A minibinder against a C-type lysozyme inhibitor domain

The surface this binder covers is a stretch of β-strands and the loops beside them. A phenylalanine, an isoleucine and several alanines form a modest hydrophobic patch, accompanied by charged side chains and by glycine-containing loops with accessible backbone. The target is a C-type lysozyme inhibitor domain-containing protein from Pseudomonadota, and the binder is a helical miniprotein of 67 residues. Every structure and every effect on binding described here comes from computation, not experiment.

Target sequence: MKKLALAAALLALAACASPTTPGGPRADWRCDGGAAFSMRLTSEGNAEVFAAGQIYHLPGVQAGSGTRYTNGSVEYWEHGDEAMLNGARGGPYTNCRRG

Starting binder sequence: SPEAYTRAATVREVKEMVERYRRQGLLSPEDAERFARELDEVERRGDPSWGSKAFDVMERAQRRAAA

Co-folded model of the target and the binder:
């Protein structure tokens, strides 16, 4: 019986398992008037936004251009080198650039 | 400056959360004071990444309170 060969093959398959990614790095956005917020993508693909001491969890939505996340009240939009955040405390968040 | 006001207000919100954890017995007085000092430093330095740094302190305080 060739049981040792089967055990070796199973170990090789285990090494191919991909780890669950916890999400992306946190980005800082600095905006007109001194406003600022940070955000990261969670492992579930939501935007976790931190603005004025508040955390917002924003699901991704389809967008014609850029990347858009909203819970219906708060919206994060990123396109190229720009971003905006609507509806969050501490706004307005306009003309935001990566910090 | 306007950003300094934003930074100060944000730091204050996180400090209030840390103090709530201390009052609930979820953080020792020593840990709460250490997090407050880290937040004071974030406010004082004003690095371009100050927002992420304030968030990182908040998240570490939350993890410590949950331990």
């Amino acid at each position: 019986m060739k049981k040792l060969a089967l055990a070796a093959a199973l170990l090789a398959l285990a090494a191919c398992a991909s780890p669950t990614t916890p999400g992306g790095p946190r980005a800082d956005w600095r905006c007109d008037g001194g406003a600022a917020f940070s955000m990261r993508l969670t492992s579930e693909g939501n935007a976790e936004v931190f603005a004025a001491g508040q955390i917002y969890h924003l699901p991704g939505v389809q967008a014609g251009s850029g990347t858009r996340y909203t819970n219906g009240s708060v919206e994060y939009w990123e396109h190229g080198d720009e971003a905006m955040l609507n509806g969050a405390r501490g706004g307005p968040y306009t003309n935001c650039r990566r910090g | 400056s306007p950003e300094a006001y934003t930074r100060a207000a944000t730091v204050r919100e996180v400090k209030e959360m840390v103090e709530r954890y201390r009052r609930q017995g979820l953080l020792s007085p020593e840990d709460a004071e250490r997090f407050a000092r880290e937040l004071d430093e974030v406010e004082r330095r004003g690095d371009p990444s100050w927002g992420s740094k304030a968030f990182d302190v908040m998240e570490r305080a939350q993890r410590r309170a949950a331990a």

At the start, the binder uses its first and third helices. On helix 1, Glu3 forms a salt bridge with target Arg30, Thr6 hydrogen-bonds to the backbone of target Gly34, and Thr10 and Glu13 rest on target Phe50 and Gly53, respectively. On helix 3, Trp50 lies against target Ala36, Ser52 hydrogen-bonds to target Asp28, Phe55 and Met58 cover target Phe50 and Ile55, and Glu59 pairs with target Arg40. Each trial makes one mutation in the current lead, meaning the best design so far.

Trial 1 is Ser52→Arg in helix 3. Judged against the starting design, it confers greatly diminished predicted binding. The serine sits against target Arg26 and hydrogen-bonds to target Asp28 through both backbone and side chain, whereas the arginine variant has no reliable docked position. Arginine might seem a good partner for aspartate, but it is probably too long here and brings positive charge toward Arg26. Ser52 stays.

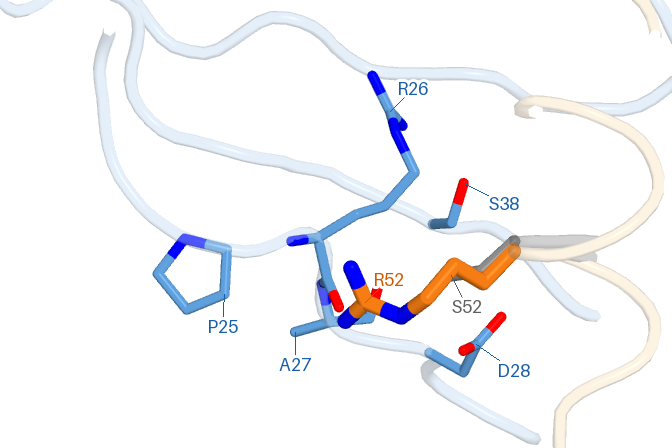
Ser52→Arg laid onto the earlier pose near target Arg26, Asp28 and Ser38, with the old side chain gray, the new one orange and target residues blue. Here and below, any dashes link polar atoms that lie close in one sampled model; the text counts only contacts that most of the models share.

Trial 2 is Val14→Ser in helix 1, and the direction of predicted binding is upward. The valine only grazes target Phe50, and the serine is just as peripheral to target Phe50 and Gly53, but the binder shifts. Its Glu13 moves from target Gly53 to Ala52 and gains a backbone hydrogen bond with target Arg89, which also pairs with binder Glu16. These gains seem to outweigh two lost contacts at binder Ser52. Ser14 is carried forward.

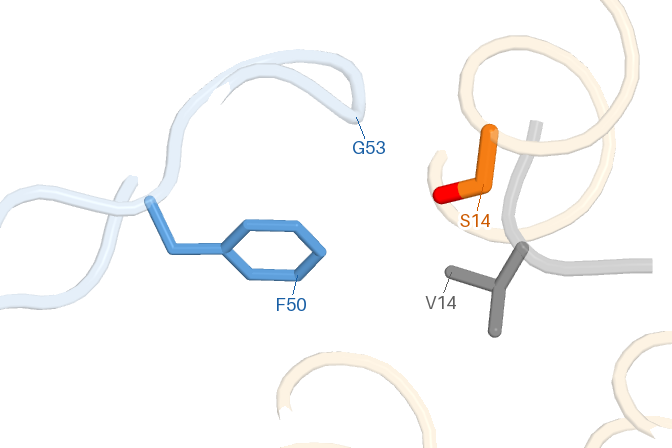
Val14→Ser beside target Phe50 and Gly53.

Trial 3 is Arg20→Gln, further along helix 1. In a word, the prediction is better. The arginine lies close to target Arg89, positive beside positive, while the neutral glutamine merely brushes it. Binder Tyr5 also settles against target Gly34. Relief of charge repulsion is the likely benefit, and Gln20 joins the current lead.

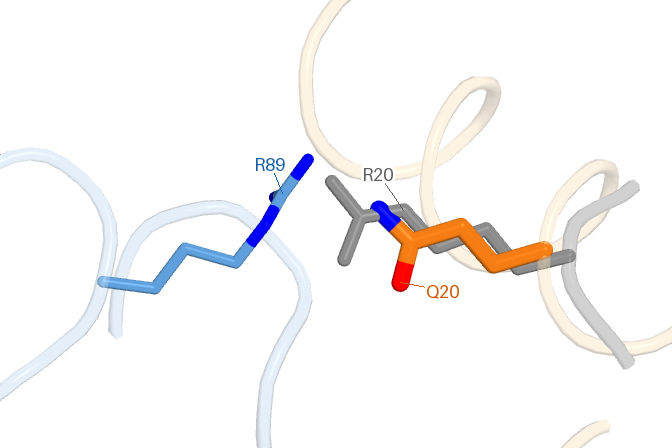
Arg20→Gln beside target Arg89.

Trial 4 is Glu43→Leu in helix 2. Taken alone, this mutation is expected to make binding much weaker. Neither side chain makes lasting contact with the target, although binder Tyr5 comes off target Gly34 and binder Met58 off target Gly53. An indirect effect on the helical bundle is possible, but the contacts do not explain so large a drop. Glu43 is retained.

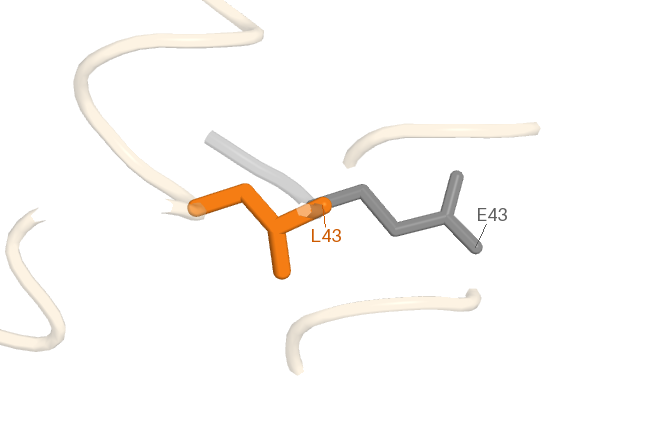
Glu43→Leu, with no target residue near enough to draw.

Trial 5 is Met17→Gln in helix 1. Compared with the current lead, it gives far poorer modelled binding. The methionine lies against target Gly53 and Arg89. The glutamine instead hydrogen-bonds to target Gln54, and binder Glu13 loses its backbone bond with Arg89. The new bond apparently does not repay what is given up, and the mutation is dropped.

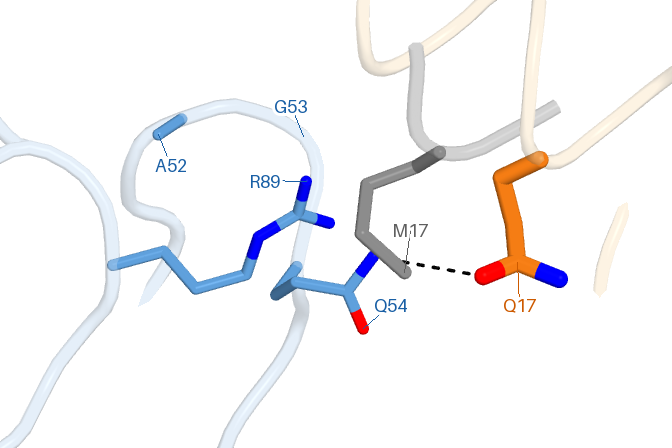
Met17→Gln among target Ala52, Gly53, Gln54 and Arg89.

Trial 6 is Met17→Asn, and predicted binding moves up. One methylene shorter than glutamine, asparagine hydrogen-bonds to the backbone of target Gly53. Binder Thr6 regains a bond to the target Gly34 backbone, binder Thr10 meets target Ala52, and the backbone of binder Pro48 bonds to target Arg30, while binder Tyr5 and Glu13 lose contacts. Since both amides offer the same chemistry, reach probably accounts for the difference. Asn17 is carried forward.

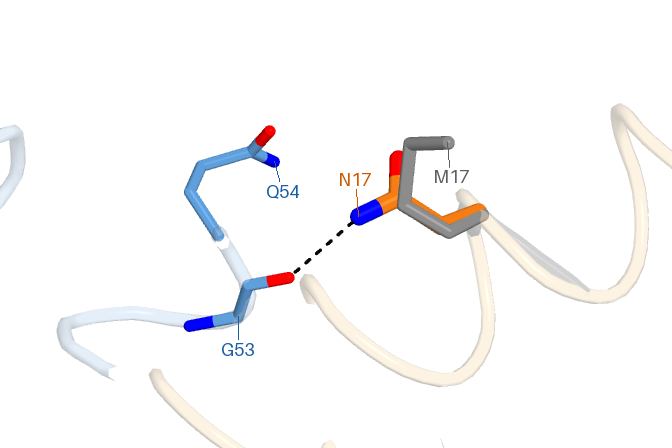
Met17→Asn near target Gly53 and Gln54, with the old binder laid onto the new pose.

Trial 7 is Ser52→Asp. Put briefly, the prediction is much worse. The model no longer finds a convincing binding arrangement, presumably because a carboxylate now faces target Asp28 where a hydroxyl donated a hydrogen bond. With both charges faring badly, this site appears to need something small and neutral. Ser52 stays.

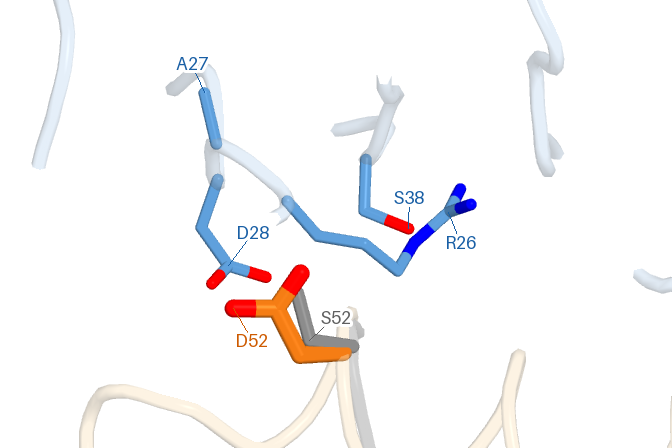
Ser52→Asp laid onto the earlier pose near target Arg26, Asp28 and Ser38.

Trial 8 is Asn17→Gly. This variant is predicted to bind much less tightly than the current lead. The bond to the target Gly53 backbone disappears, and the only gain is a contact between binder Glu13 and target Ala52. Glycine may also destabilize the helix. Asn17 is kept.

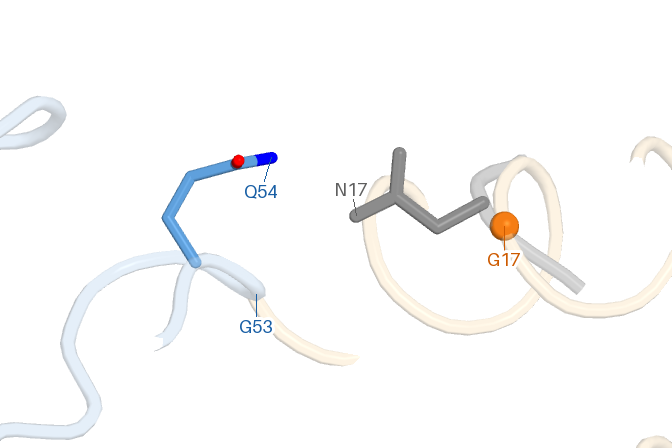
Asn17→Gly beside target Gly53 and Gln54.

Trial 9 is Thr10→Asp in helix 1. Judged against the current lead, it confers diminished computed binding. The threonine contacts target Phe50 and Ala52. The aspartate keeps the Ala52 contact and hydrogen-bonds to the backbone of target Ala52 and Gly53, but leaves the aromatic ring. Losing that packing and partly burying a charge probably cost more than the bonds return, so Thr10 remains.

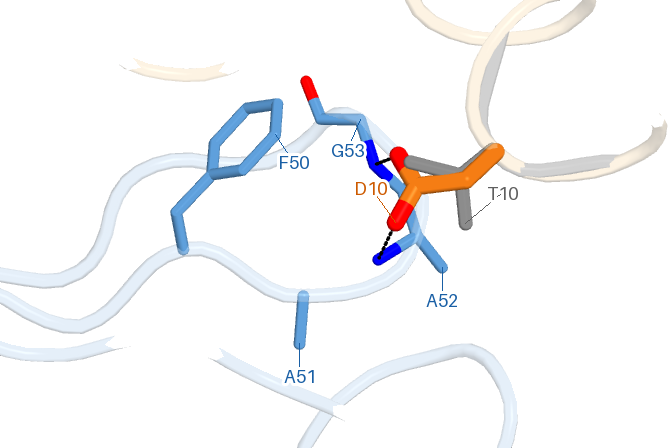
Thr10→Asp near target Phe50, Ala52 and Gly53.

Trial 10 is Phe55→Ala in helix 3, and predicted binding stays about level. The phenylalanine spans target Arg26, Glu48, Phe50 and Ile55, while the alanine reaches only Arg26 and Phe50. New polar contacts may compensate: binder Ser52 bonds to target Ser38, and binder Asp56 and Glu59 both form salt bridges with target Arg26. With no clear gain, the current lead keeps Phe55.

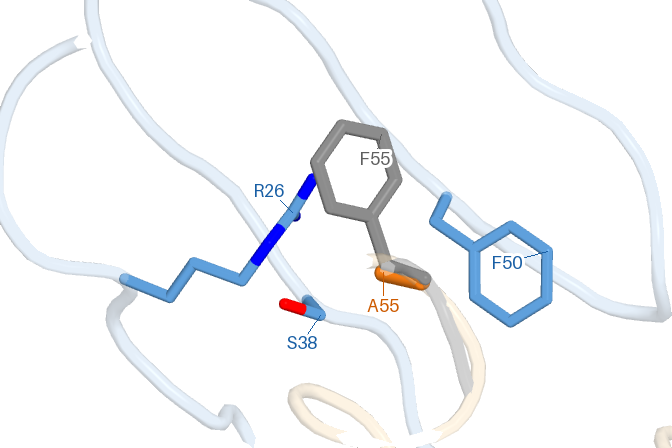
Phe55→Ala near target Arg26, Ser38 and Phe50, with the old binder laid onto the new pose.

Trial 11 is Phe55→Arg. The computed verdict, in short, is far worse, and the binder cannot be placed with any certainty. Although target Glu48 is nearby, arginine would put a long, charged side chain over target Phe50 and Ile55 and beside target Arg26. The position seems to tolerate a smaller nonpolar residue much better than a positive one. The mutation is discarded.

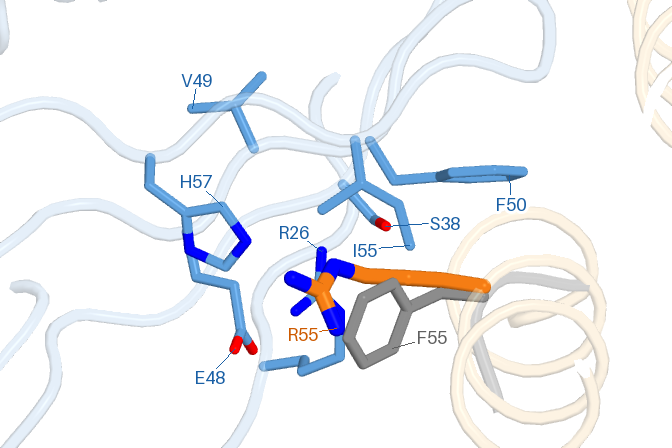
Phe55→Arg laid onto the earlier pose among target Arg26, Glu48, Phe50 and Ile55.

Trial 12 is Thr10→His. On its own, it is expected to weaken binding greatly. No dependable pose emerges, so I can only infer that the imidazole is too bulky for the space threonine fills against target Phe50 and Ala52. Thr10 stays.

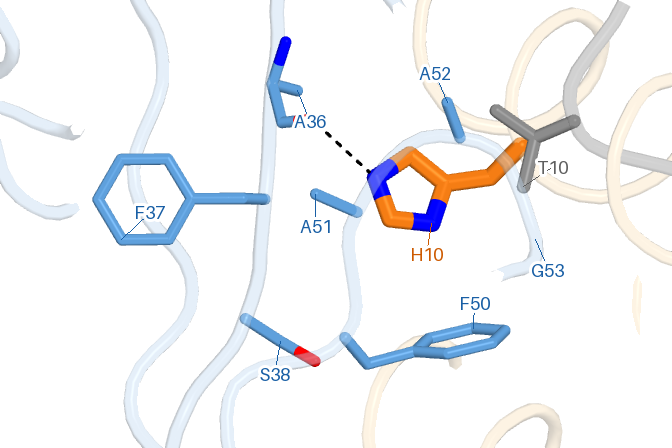
Thr10→His near target Ala36, Ser38, Phe50 and Ala52.

Trial 13 is Asn17→Ser. Relative to the current lead, it sharply reduces predicted binding. The serine only skims target Gly53 and Gln54, apparently too short to make the asparagine's bond to the backbone. Binder Glu13 gains a contact with target Arg89, which seems to help little. Asn17 is retained.

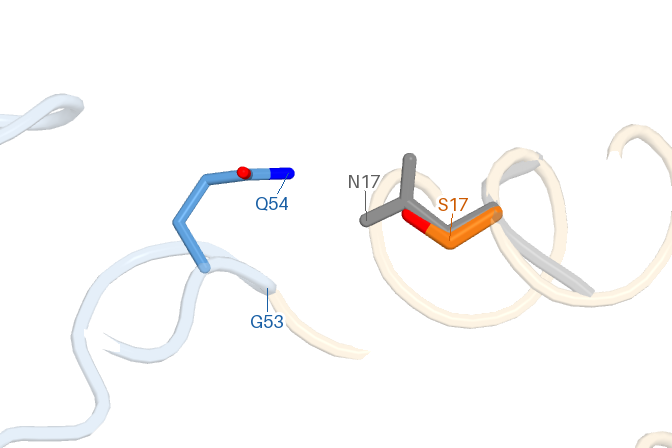
Asn17→Ser beside target Gly53 and Gln54.

Trial 14 is Asn17→Arg, and modelled binding moves neither clearly up nor down. The arginine exchanges the bond to the target Gly53 backbone for one to target Gln54. Glutamine has that same partner in trial 5 and fares badly, so the bond alone does not explain why arginine is tolerated. The current lead is unchanged.

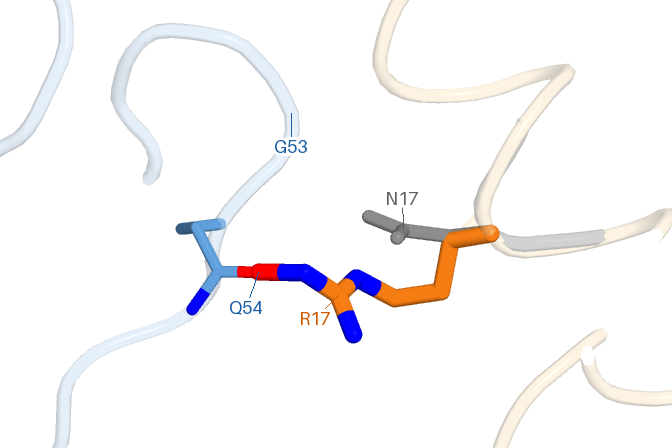
Asn17→Arg beside target Gly53 and Gln54.

Trial 15 is Ser14→Val, restoring the starting residue. If I had to sum up the prediction in a word, it would be worse. The valine presses against target Phe50, and binder Glu13 gains contacts with target Gly53 and Gln54, but binder Asn17 loses its bond to the Gly53 backbone. Serine is favored with either methionine or asparagine at position 17, which suggests that its small size lets helix 1 seat better. Ser14 stays.

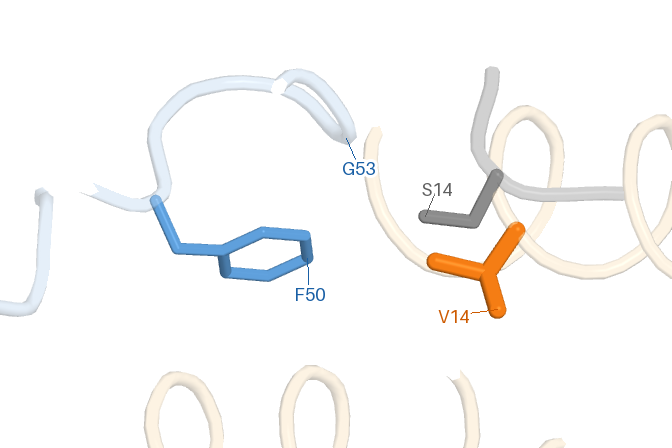
Ser14→Val beside target Phe50 and Gly53.

Trial 16 is Ser49→His, in the loop before helix 3. By the model, this variant may well bind as tightly as the current lead. The serine hardly reaches target Asp28, whereas the histidine hydrogen-bonds to it, and binder Phe55 adds contacts with target Ser38, Met39 and Arg40. The extra contacts bring no evident benefit, perhaps in part because a peripheral hydrogen bond competes with water. Ser49 is kept.

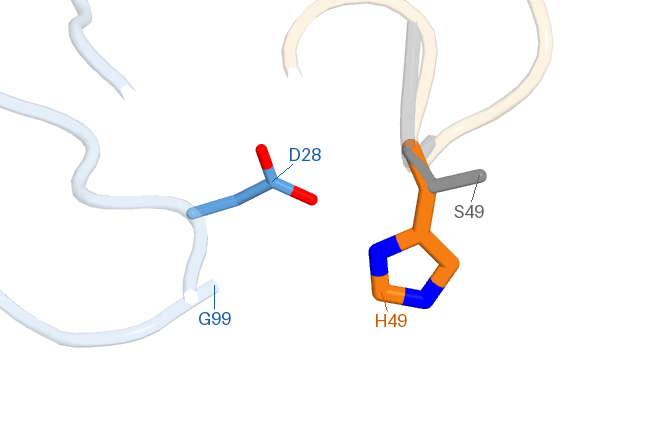
Ser49→His near target Asp28 and Gly99, with the old binder laid onto the new pose.

Trial 17 is Glu3→Phe, near the start of helix 1. Set against the current lead, it confers much weaker predicted binding. Phenylalanine cannot replace the glutamate's salt bridge with target Arg30, and the variant has no well-defined binding mode. That charge pair plausibly anchors this end of the helix, though the ring's bulk could also contribute. Glu3 remains.

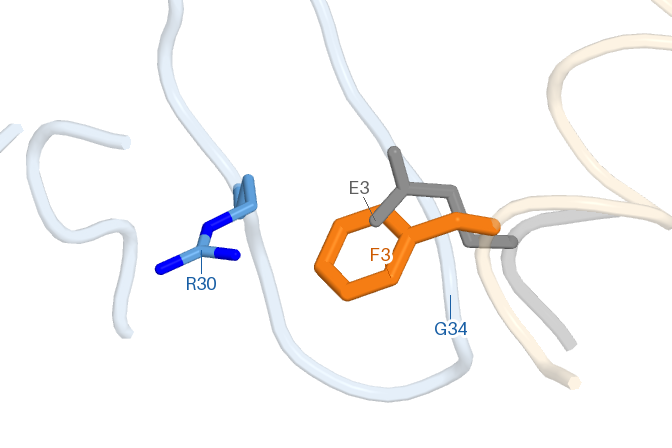
Glu3→Phe near target Arg30 and Gly34.

Trial 18 is Pro2→Ser in helix 1, and predicted binding is essentially flat. Both residues make only glancing contact with target Gly33 and Gly34, so there seems little to gain or lose. The mutation is not carried forward.

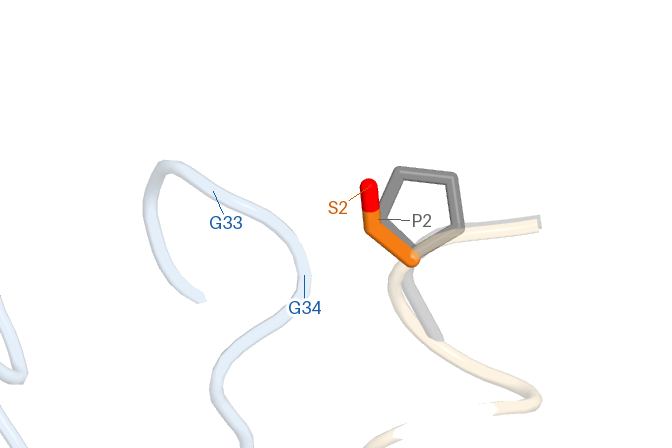
Pro2→Ser beside target Gly33 and Gly34.

The best design overall is the one from trial 6, carrying Val14→Ser, Met17→Asn and Arg20→Gln. It is predicted to bind far better than the starting design, and its interface is modelled with confidence.

Final binder sequence: SPEAYTRAATVRESKENVEQYRRQGLLSPEDAERFARELDEVERRGDPSWGSKAFDVMERAQRRAAA

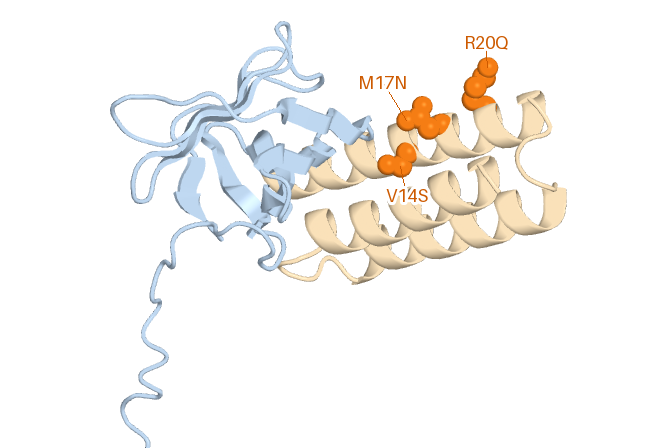
The whole final complex, with the target pale blue, the binder pale orange and the side chains that differ from the start shown as orange spheres.

The predictions favor a binder that covers target Phe50 with uncharged side chains and places well-fitted polar groups around it. Binder Thr10, Ala54, Phe55 and Met58 supply that cover, with Trp50 on target Ala36. Position 10 does best with compact, neutral threonine, while position 55 accepts phenylalanine or alanine. The polar contacts that appear to matter most are those of binder Ser52 with target Asp28 and binder Glu3 with target Arg30. Near target Gly53 and Arg89, the models prefer a small serine at binder position 14, a neutral glutamine at 20, and an asparagine at 17 that reaches the target backbone, although arginine does about as well there.

They disfavor charged replacements at binder position 52, arginine at 55 or 20, aspartate or histidine at 10, phenylalanine at 3, and glutamine, serine or glycine at 17. Leucine in place of Glu43 is also costly despite making no steady contact with the target. Added contacts alone are a poor guide on this surface, since several variants gain hydrogen bonds without any gain in predicted binding.